Designing a small helical binder for a phage head closure protein

The target is a phage head closure protein from Oscillospiraceae. The site poses a problem of mixed chemistry: its strands carry a tryptophan, a proline and small aliphatic residues, bordered by acidic groups and a lysine. A binder must cover the nonpolar surface without stranding those charges away from water. None of these binders has been made or assayed; structures and binding effects alike are computed.

Target sequence: MCDFDTPVKLIAVTVTGRDDIGNPIRKETVTAVWAQLKSITRAEFQAAGAIGLKPSMLVVVPEADYNSETLVELDDVRYTVYRTFLAGENRELYVIGKGGEADVSKGG

Starting binder, 92 residues: HLFFLQNLGGSREDLRRVLREVAREDYKETRHLPRGNPRYQAAFEAYAEAARSGDPEILARALEDFARAAVTNERLRELFDAAIEIARRLAQ

The two are predicted to dock like this:
Amino acid sequence: MCDFDTPVKLIAVTVTGRDDIGNPIRKETVTAVWAQLKSITRAEFQAAGAIGLKPSMLVVVPEADYNSETLVELDDVRYTVYRTFLAGENRELYVIGKGGEADVSKGG
Amino acid sequence: HLFFLQNLGGSREDLRRVLREVAREDYKETRHLPRGNPRYQAAFEAYAEAARSGDPEILARALEDFARAAVTNERLRELFDAAIEIARRLAQ
């Protein structure tokens, strides 16, 4: 049985303007929610590896709590959501940490 | 009912057990609701930071605030009361 007993922060980033040299000004909206943490499956690890990503974990939140946030913070560490999957009444968030973060493109 | 509360001691393990029940019950109350109100969210965030800190006095105070924002039924009140009591004992 999976317990939703872990508080995490869902972070949405929006562009609210640009500064004097044209760089985007970003605003973060942070919402704390109950989450379940799960290990990445072998199949997902292989699929993500094929596009150059090293998944850190699976964060499961209620679908009602999810508003397309692209960042998850757990224990003061930020993770990037690189894909999601709707599983019943919950949203599965597949995240990468600092070792595989920055963006989801395999740019180098 | 909360029979396991009658057998709880004051250890950190006992606190973890009660907090797991708090999470389970509060999750049941909130899982179908879009985003909580600002007071609930602020209290929840303070609880999350306090739990991560490991400081029982900070945790007890955060739980008091969280309970005021979150309690909607007698079961949840009993769980919060137990968690607060254990955290206070650990802080002594």

Each candidate is built on, and compared with, the best design so far, called the template. Mutations are always in the binder.

1. Predicted affinity following Ala23 to Ser and Asp26 to Phe turns out much lower. In the template both helix 2 residues lie against target Trp34, with Ala23 also touching Asp5 and Asp26 supplying a hydrogen bond. Phenylalanine cannot make that bond, and serine adds polarity to a packed spot. The candidate has no reliable placement, and either mutation could be responsible.

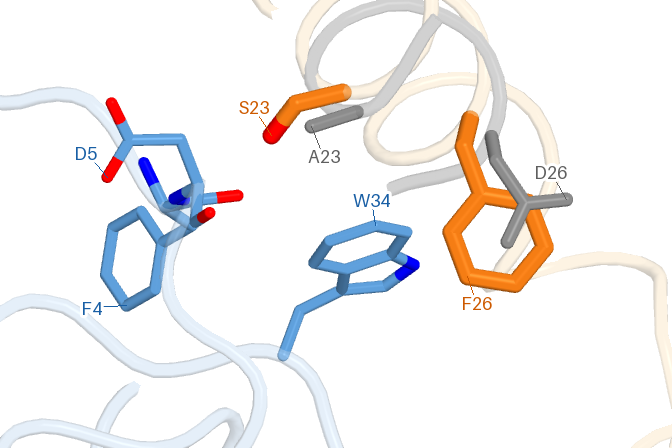
Ala23 to Ser and Asp26 to Phe, overlaid on the template pose near target Phe4, Asp5 and Trp34, with old side chains gray, new ones orange and target residues blue. Each close-up shows one of several predicted models, with close polar atoms joined by dashes; the text counts only contacts that most of the models share.

2. Arg20 to Leu with Pro34 to Leu is predicted to be unfavorable for binding. Arg20, on helix 2, forms a salt bridge with target Asp5 that leucine cannot replace. Binder Pro34 makes no lasting contact but may stiffen its loop. With the new pose uncertain, both explanations stay open.

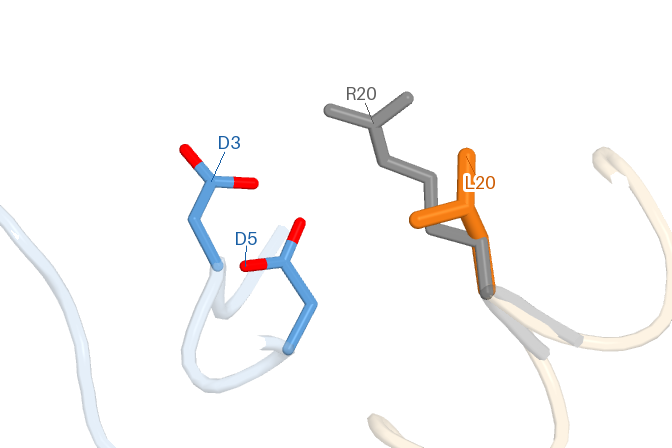
Arg20 to Leu beside target Asp3 and Asp5.

3. For His1 to Asn with Asp26 to Ala, the predicted call is sharply reduced binding. The terminal histidine has no steady partner, so suspicion falls on losing the hydrogen bond from Asp26 to target Trp34. That is an inference, since the mutations come together and the complex is poorly defined.

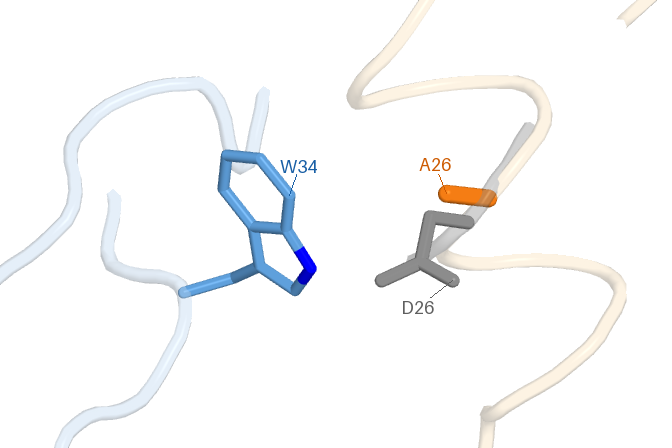
Asp26 to Ala beside target Trp34.

4. With Ala23 to Trp and Arg35 to Asn in place, the binder is expected to bind far worse. An indole probably cannot fit where alanine meets target Asp5 and Trp34. In the loop, Arg35 rests on target Thr31 and pairs with Glu69, and asparagine lacks both its reach and its charge. No convincing pose emerges.

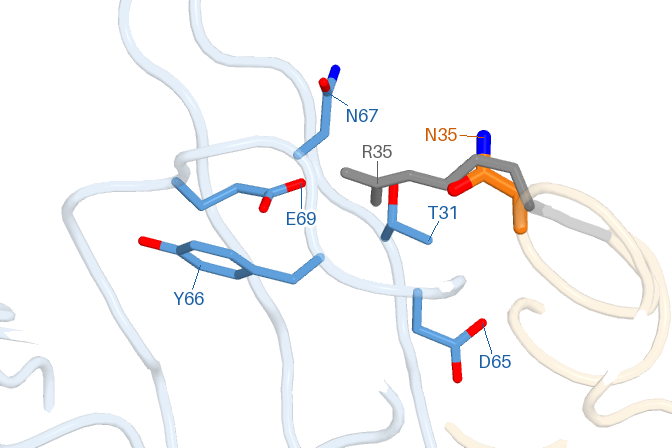
Arg35 to Asn, overlaid on the template pose near target Thr31, Asp65 and Glu69.

5. According to the model, Leu33 to Phe with Gln41 to Leu greatly decreases binding. Loop residue Leu33 only grazes target Ala64 and Asp65, while Gln41, on helix 3, hydrogen-bonds to the backbone of target Ala32. Leucine has nothing to offer a polar backbone group, which may explain the unsettled complex, though the added phenylalanine could contribute.

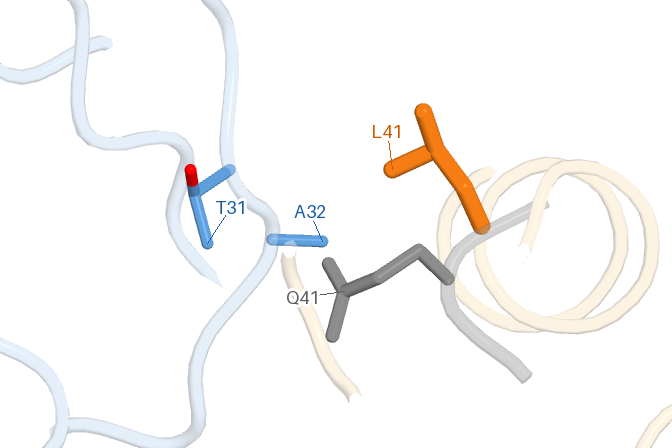
Gln41 to Leu beside target Thr31 and Ala32.

6. The Arg31 to Phe mutation compromises predicted affinity. This loop arginine lies against target Pro62, and although aromatic rings often pack well on proline, the candidate finds no dependable pose. Arginine's flexibility or charge may suit this acidic neighborhood better.

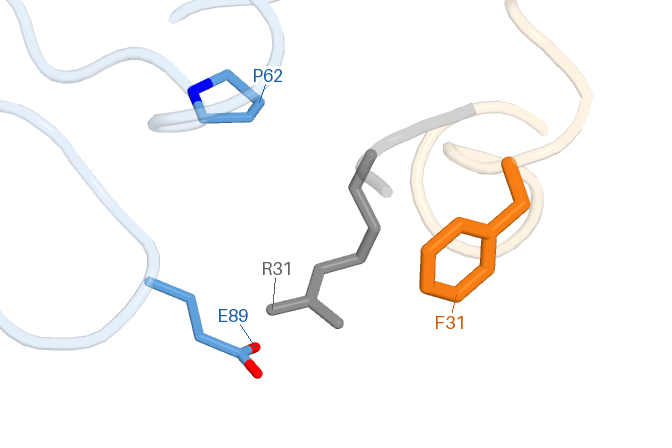
Arg31 to Phe, overlaid on the template pose near target Pro62 and Glu89.

7. Modelled affinity following Phe66 to Tyr turns out far lower. Phe66 reaches from helix 4 to pack against target Trp34. A single added hydroxyl is enough to leave the docking uncertain, suggesting that this position has little room or no partner for a polar group.

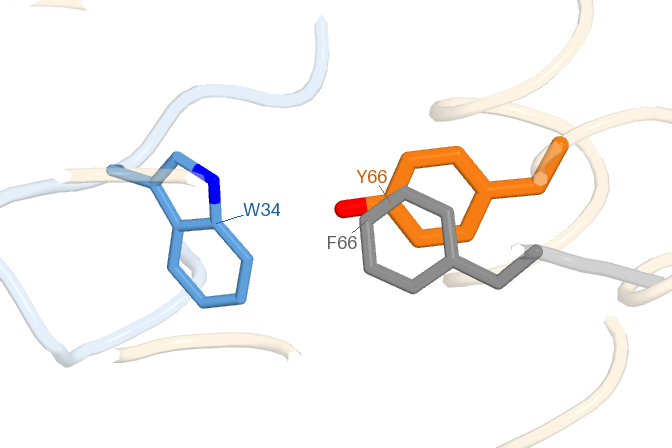
Phe66 to Tyr beside target Trp34.

8. Pro34 to Gly with Phe44 to Arg is computed to be strongly unfavorable. Phe44, on helix 3, covers target Pro7, Ala32, Val33 and Trp34. Arginine would bring a charge onto that nonpolar patch, while glycine may loosen the binder's loop. Neither effect can be confirmed without a trustworthy pose.

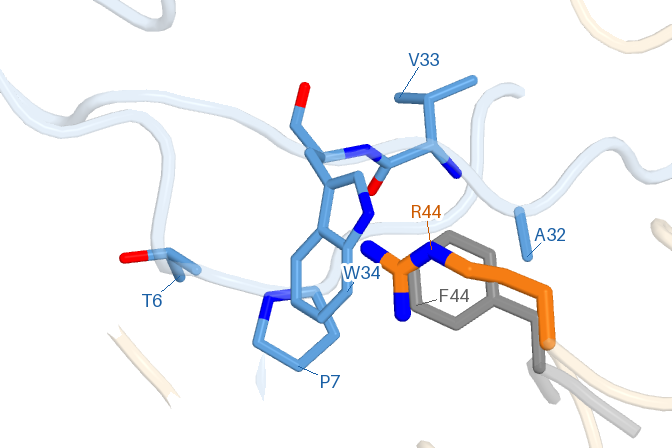
Phe44 to Arg among target Pro7, Ala32, Val33 and Trp34.

9. For Tyr27 to Trp with Phe44 to Tyr, the prediction is a large drop in binding. Tyr27, on helix 2, fits against target Phe4, Trp34 and Pro62. Both replacements stay aromatic, yet the binder no longer docks convincingly, so ring shape or polarity seems to matter at one or both positions.

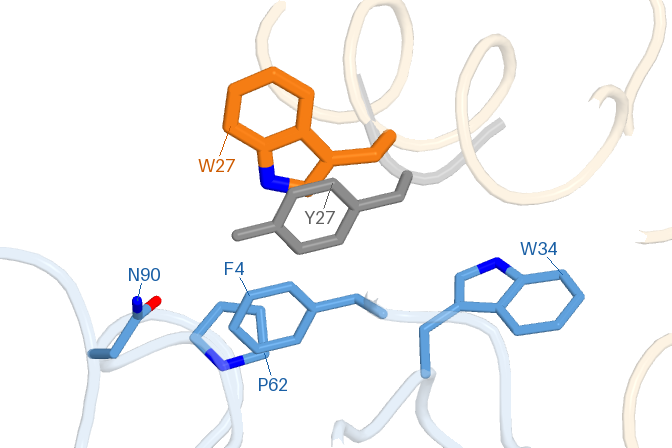
Tyr27 to Trp, overlaid on the template pose near target Phe4, Trp34 and Pro62.

10. With Ala23 to Leu and Tyr27 to Asn, the binder is expected to hold the target much less well. These residues sit a turn apart, both touching target Trp34. Leucine may crowd the first position while asparagine removes the ring from the second, and the resulting complex is ill defined.

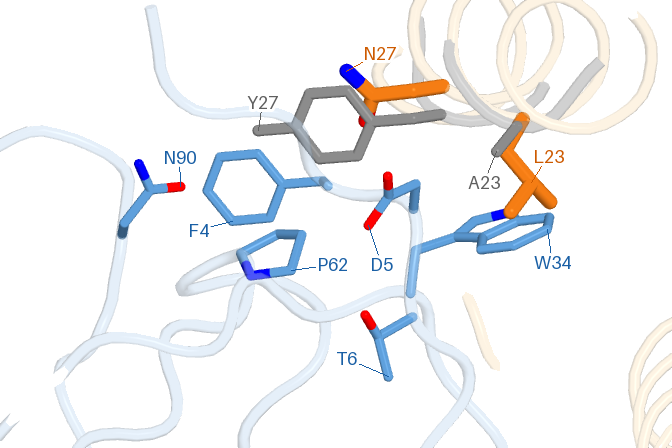
Tyr27 to Asn and Ala23 to Leu, overlaid on the template pose near target Phe4, Asp5, Trp34 and Pro62.

11. In the model, Ala23 to Gly alone decreases binding steeply and leaves the pose in doubt. It removes the methyl that touches target Asp5 and Trp34, and glycine also tends to weaken helices. Taken with the serine, tryptophan and leucine candidates, this suggests a position fitted closely to alanine.

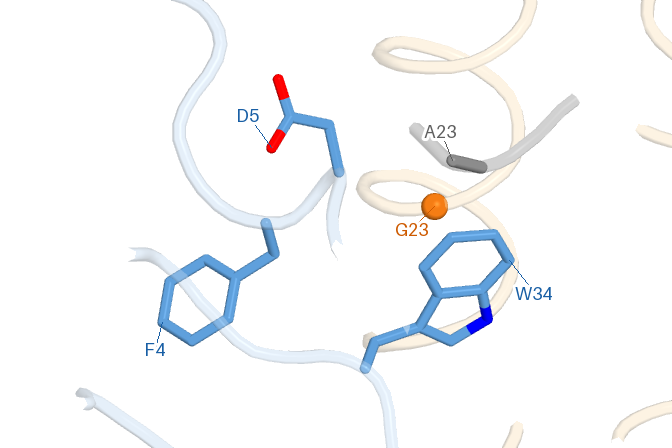
Ala23 to Gly beside target Phe4, Asp5 and Trp34.

12. Phe44 to Lys with Phe66 to Asp severely compromises predicted affinity. Both rings pack on target Trp34 in the template, and both become charged groups that are costly to bury. No credible pose remains, and the binder's own core may suffer too.

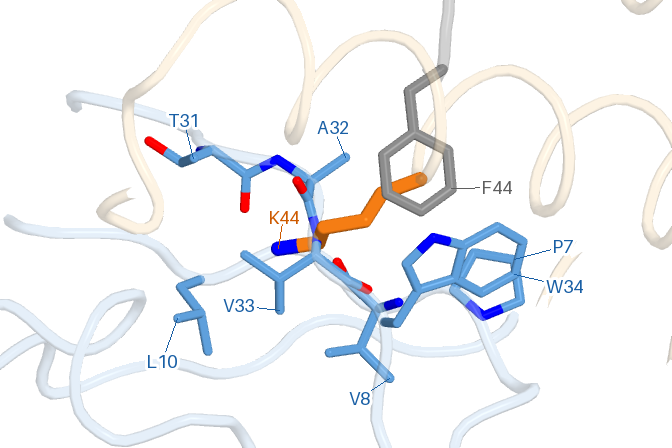
Phe44 to Lys, overlaid on the template pose near target Pro7, Ala32, Val33 and Trp34.

13. Computed affinity following Arg35 to Tyr and Arg52 to Lys turns out lower. Tyrosine cannot keep the salt bridge to target Glu69. Arg52, on helix 3, touches target Asp75 and pairs with Asp76; lysine retains the charge but offers less reach and fewer hydrogen-bond donors. The uncertain pose does not show which matters.

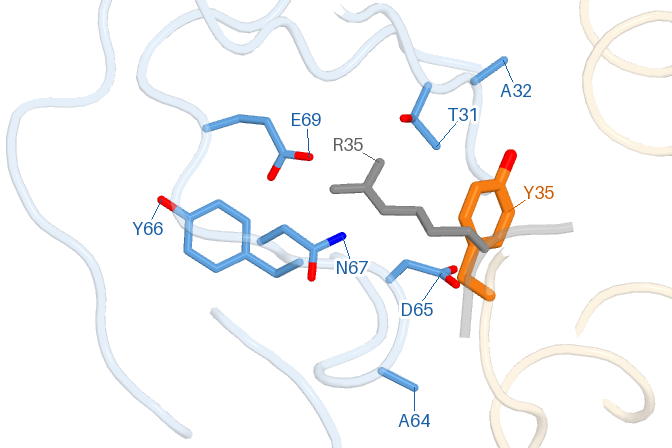
Arg35 to Tyr near target Thr31, Asp65 and Glu69.

14. Arg20 to Met with Arg52 to Ile is unfavorable for predicted binding. Neutral side chains replace the partners of target Asp5 and Asp76, at opposite margins of the site. Lost charge complementarity is a reasonable reading, although the candidate cannot be placed with any assurance.

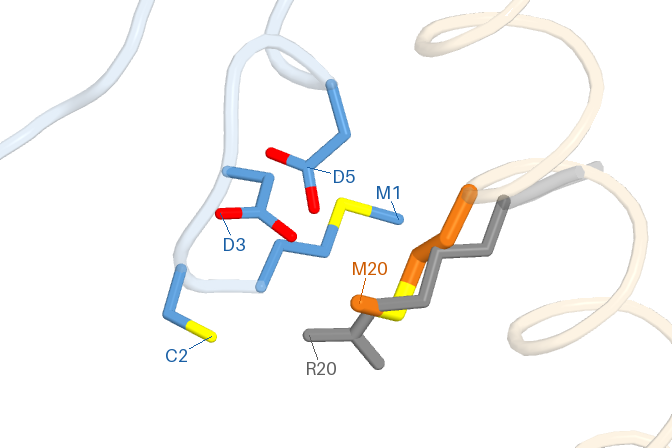
Arg20 to Met near target Asp3 and Asp5.

15. For Val22 to Ile with Ala51 to Arg, the predicted call is enhanced binding. Position 22, on helix 2, stays out of steady contact. On helix 3, Arg51 reaches the target where alanine did not, packing on Pro7 and hydrogen-bonding to the Asp5 backbone. That makes it the likelier contributor, though it is not tried alone. Both mutations enter the template.

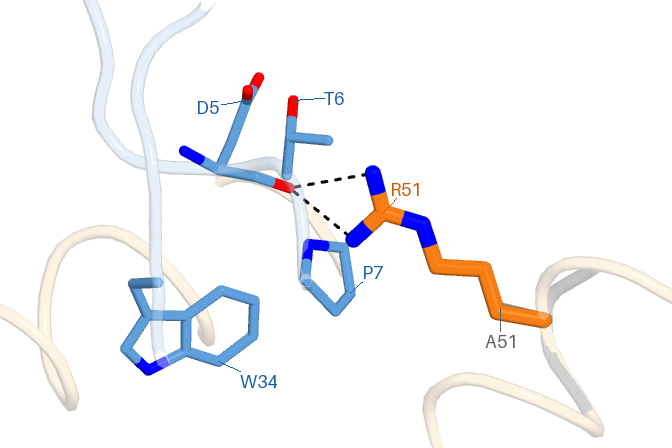
Ala51 to Arg beside target Asp5, Pro7 and Trp34.

16. With Ala48 to Ile, the binder is expected to bind far better. This helix 3 alanine touches only target Pro7; isoleucine keeps that contact and extends to Lys9, probably filling spare space. Binder Gln41 also settles onto target Ala32. The gain comes despite binder Glu49 nearing the like-charged target Glu73, and despite lost hydrogen bonds from binder Tyr27 to target Asn90 and from Arg51 to the Asp5 backbone. Ile48 is carried forward.

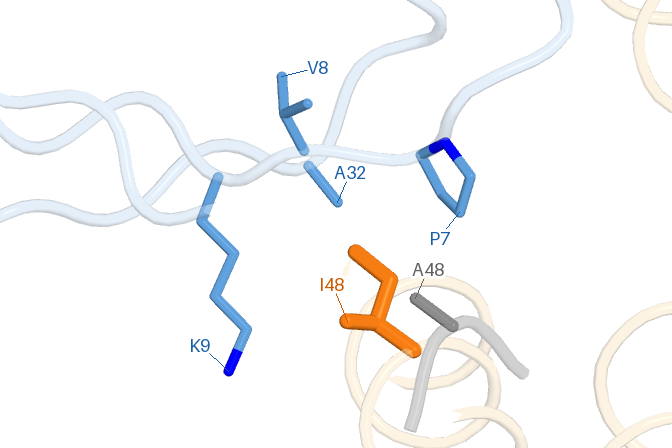
Ala48 to Ile beside target Pro7, Lys9 and Ala32.

17. According to the model, Asp14 to Gly with Glu45 to Leu increases binding. Glu45, on helix 3, now merely brushes target Val30 and Ala32, whereas leucine packs on Lys9 and Ala32, plausibly extending the nonpolar surface beside Ile48. Binder Gln41 gives up its packing on Ala32. Position 14, on helix 2, has no steady contact either way, so contacts cannot explain any share it has. Both mutations join the template.

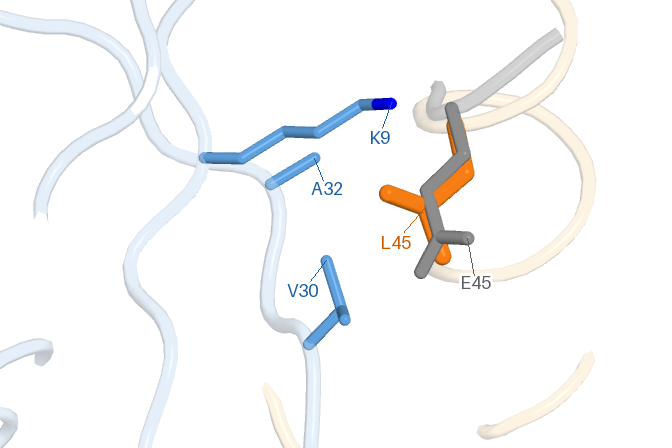
Glu45 to Leu beside target Lys9, Val30 and Ala32.

18. Phe44 to Tyr with Ile48 to Met heavily compromises predicted affinity. In the template these neighbors share target Pro7 and Ala32, with Ile48 also reaching Lys9. Tyrosine adds a hydroxyl to this greasy patch, and methionine trades a compact branch for a flexible chain. Either could account for the loss of a well-defined pose, and the template stands.

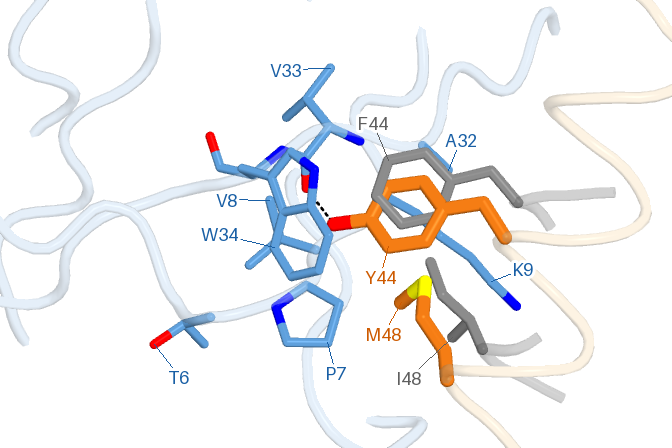
Phe44 to Tyr and Ile48 to Met near target Pro7, Lys9, Ala32 and Trp34.

The best design is candidate 17, which carries Asp14 to Gly, Val22 to Ile, Glu45 to Leu, Ala48 to Ile and Ala51 to Arg. It is predicted to bind far better than the starting binder, through a confidently modelled interface.

Final sequence: HLFFLQNLGGSREGLRRVLREIAREDYKETRHLPRGNPRYQAAFLAYIEARRSGDPEILARALEDFARAAVTNERLRELFDAAIEIARRLAQ

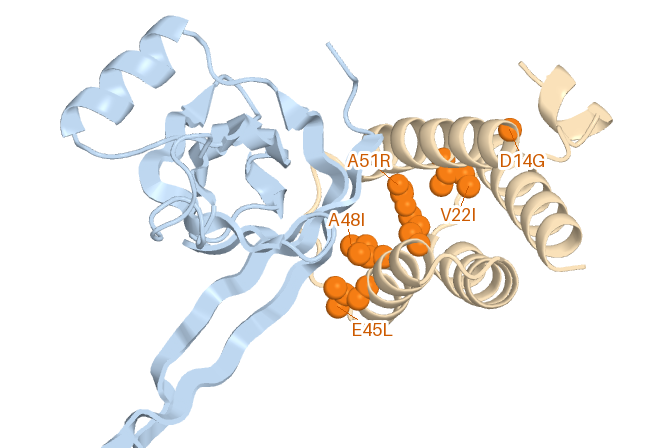
The final complex, with the target pale blue, the binder pale orange and side chains that differ from the start as orange spheres.

The predictions favor a close enclosure of target Trp34: a small alanine at binder position 23, a hydrogen-bonding aspartate at 26, tyrosines at 27 and 47, and phenylalanines at 44 and 66. Single mutations support Ala23 and Phe66 directly; Tyr47 is never varied, and the others change only in pairs. Over target Pro7, Lys9 and Ala32, they favor branched aliphatic side chains on helix 3, most clearly Ile48 and probably Leu45, with Arg51 lying along Pro7.

Around the rim, the model prefers Gln41 bonded to the target Ala32 backbone and arginines facing acidic residues. In the final complex binder Arg24 pairs with target Asp3, Arg31 with Glu89 and Arg52 with Asp76, while Arg20 and Arg35 pack on Asp5 and Asp65. The predictions argue against putting hydroxyls or charges on the central phenylalanine positions, resizing Ala23, or exchanging the rim arginines for neutral residues.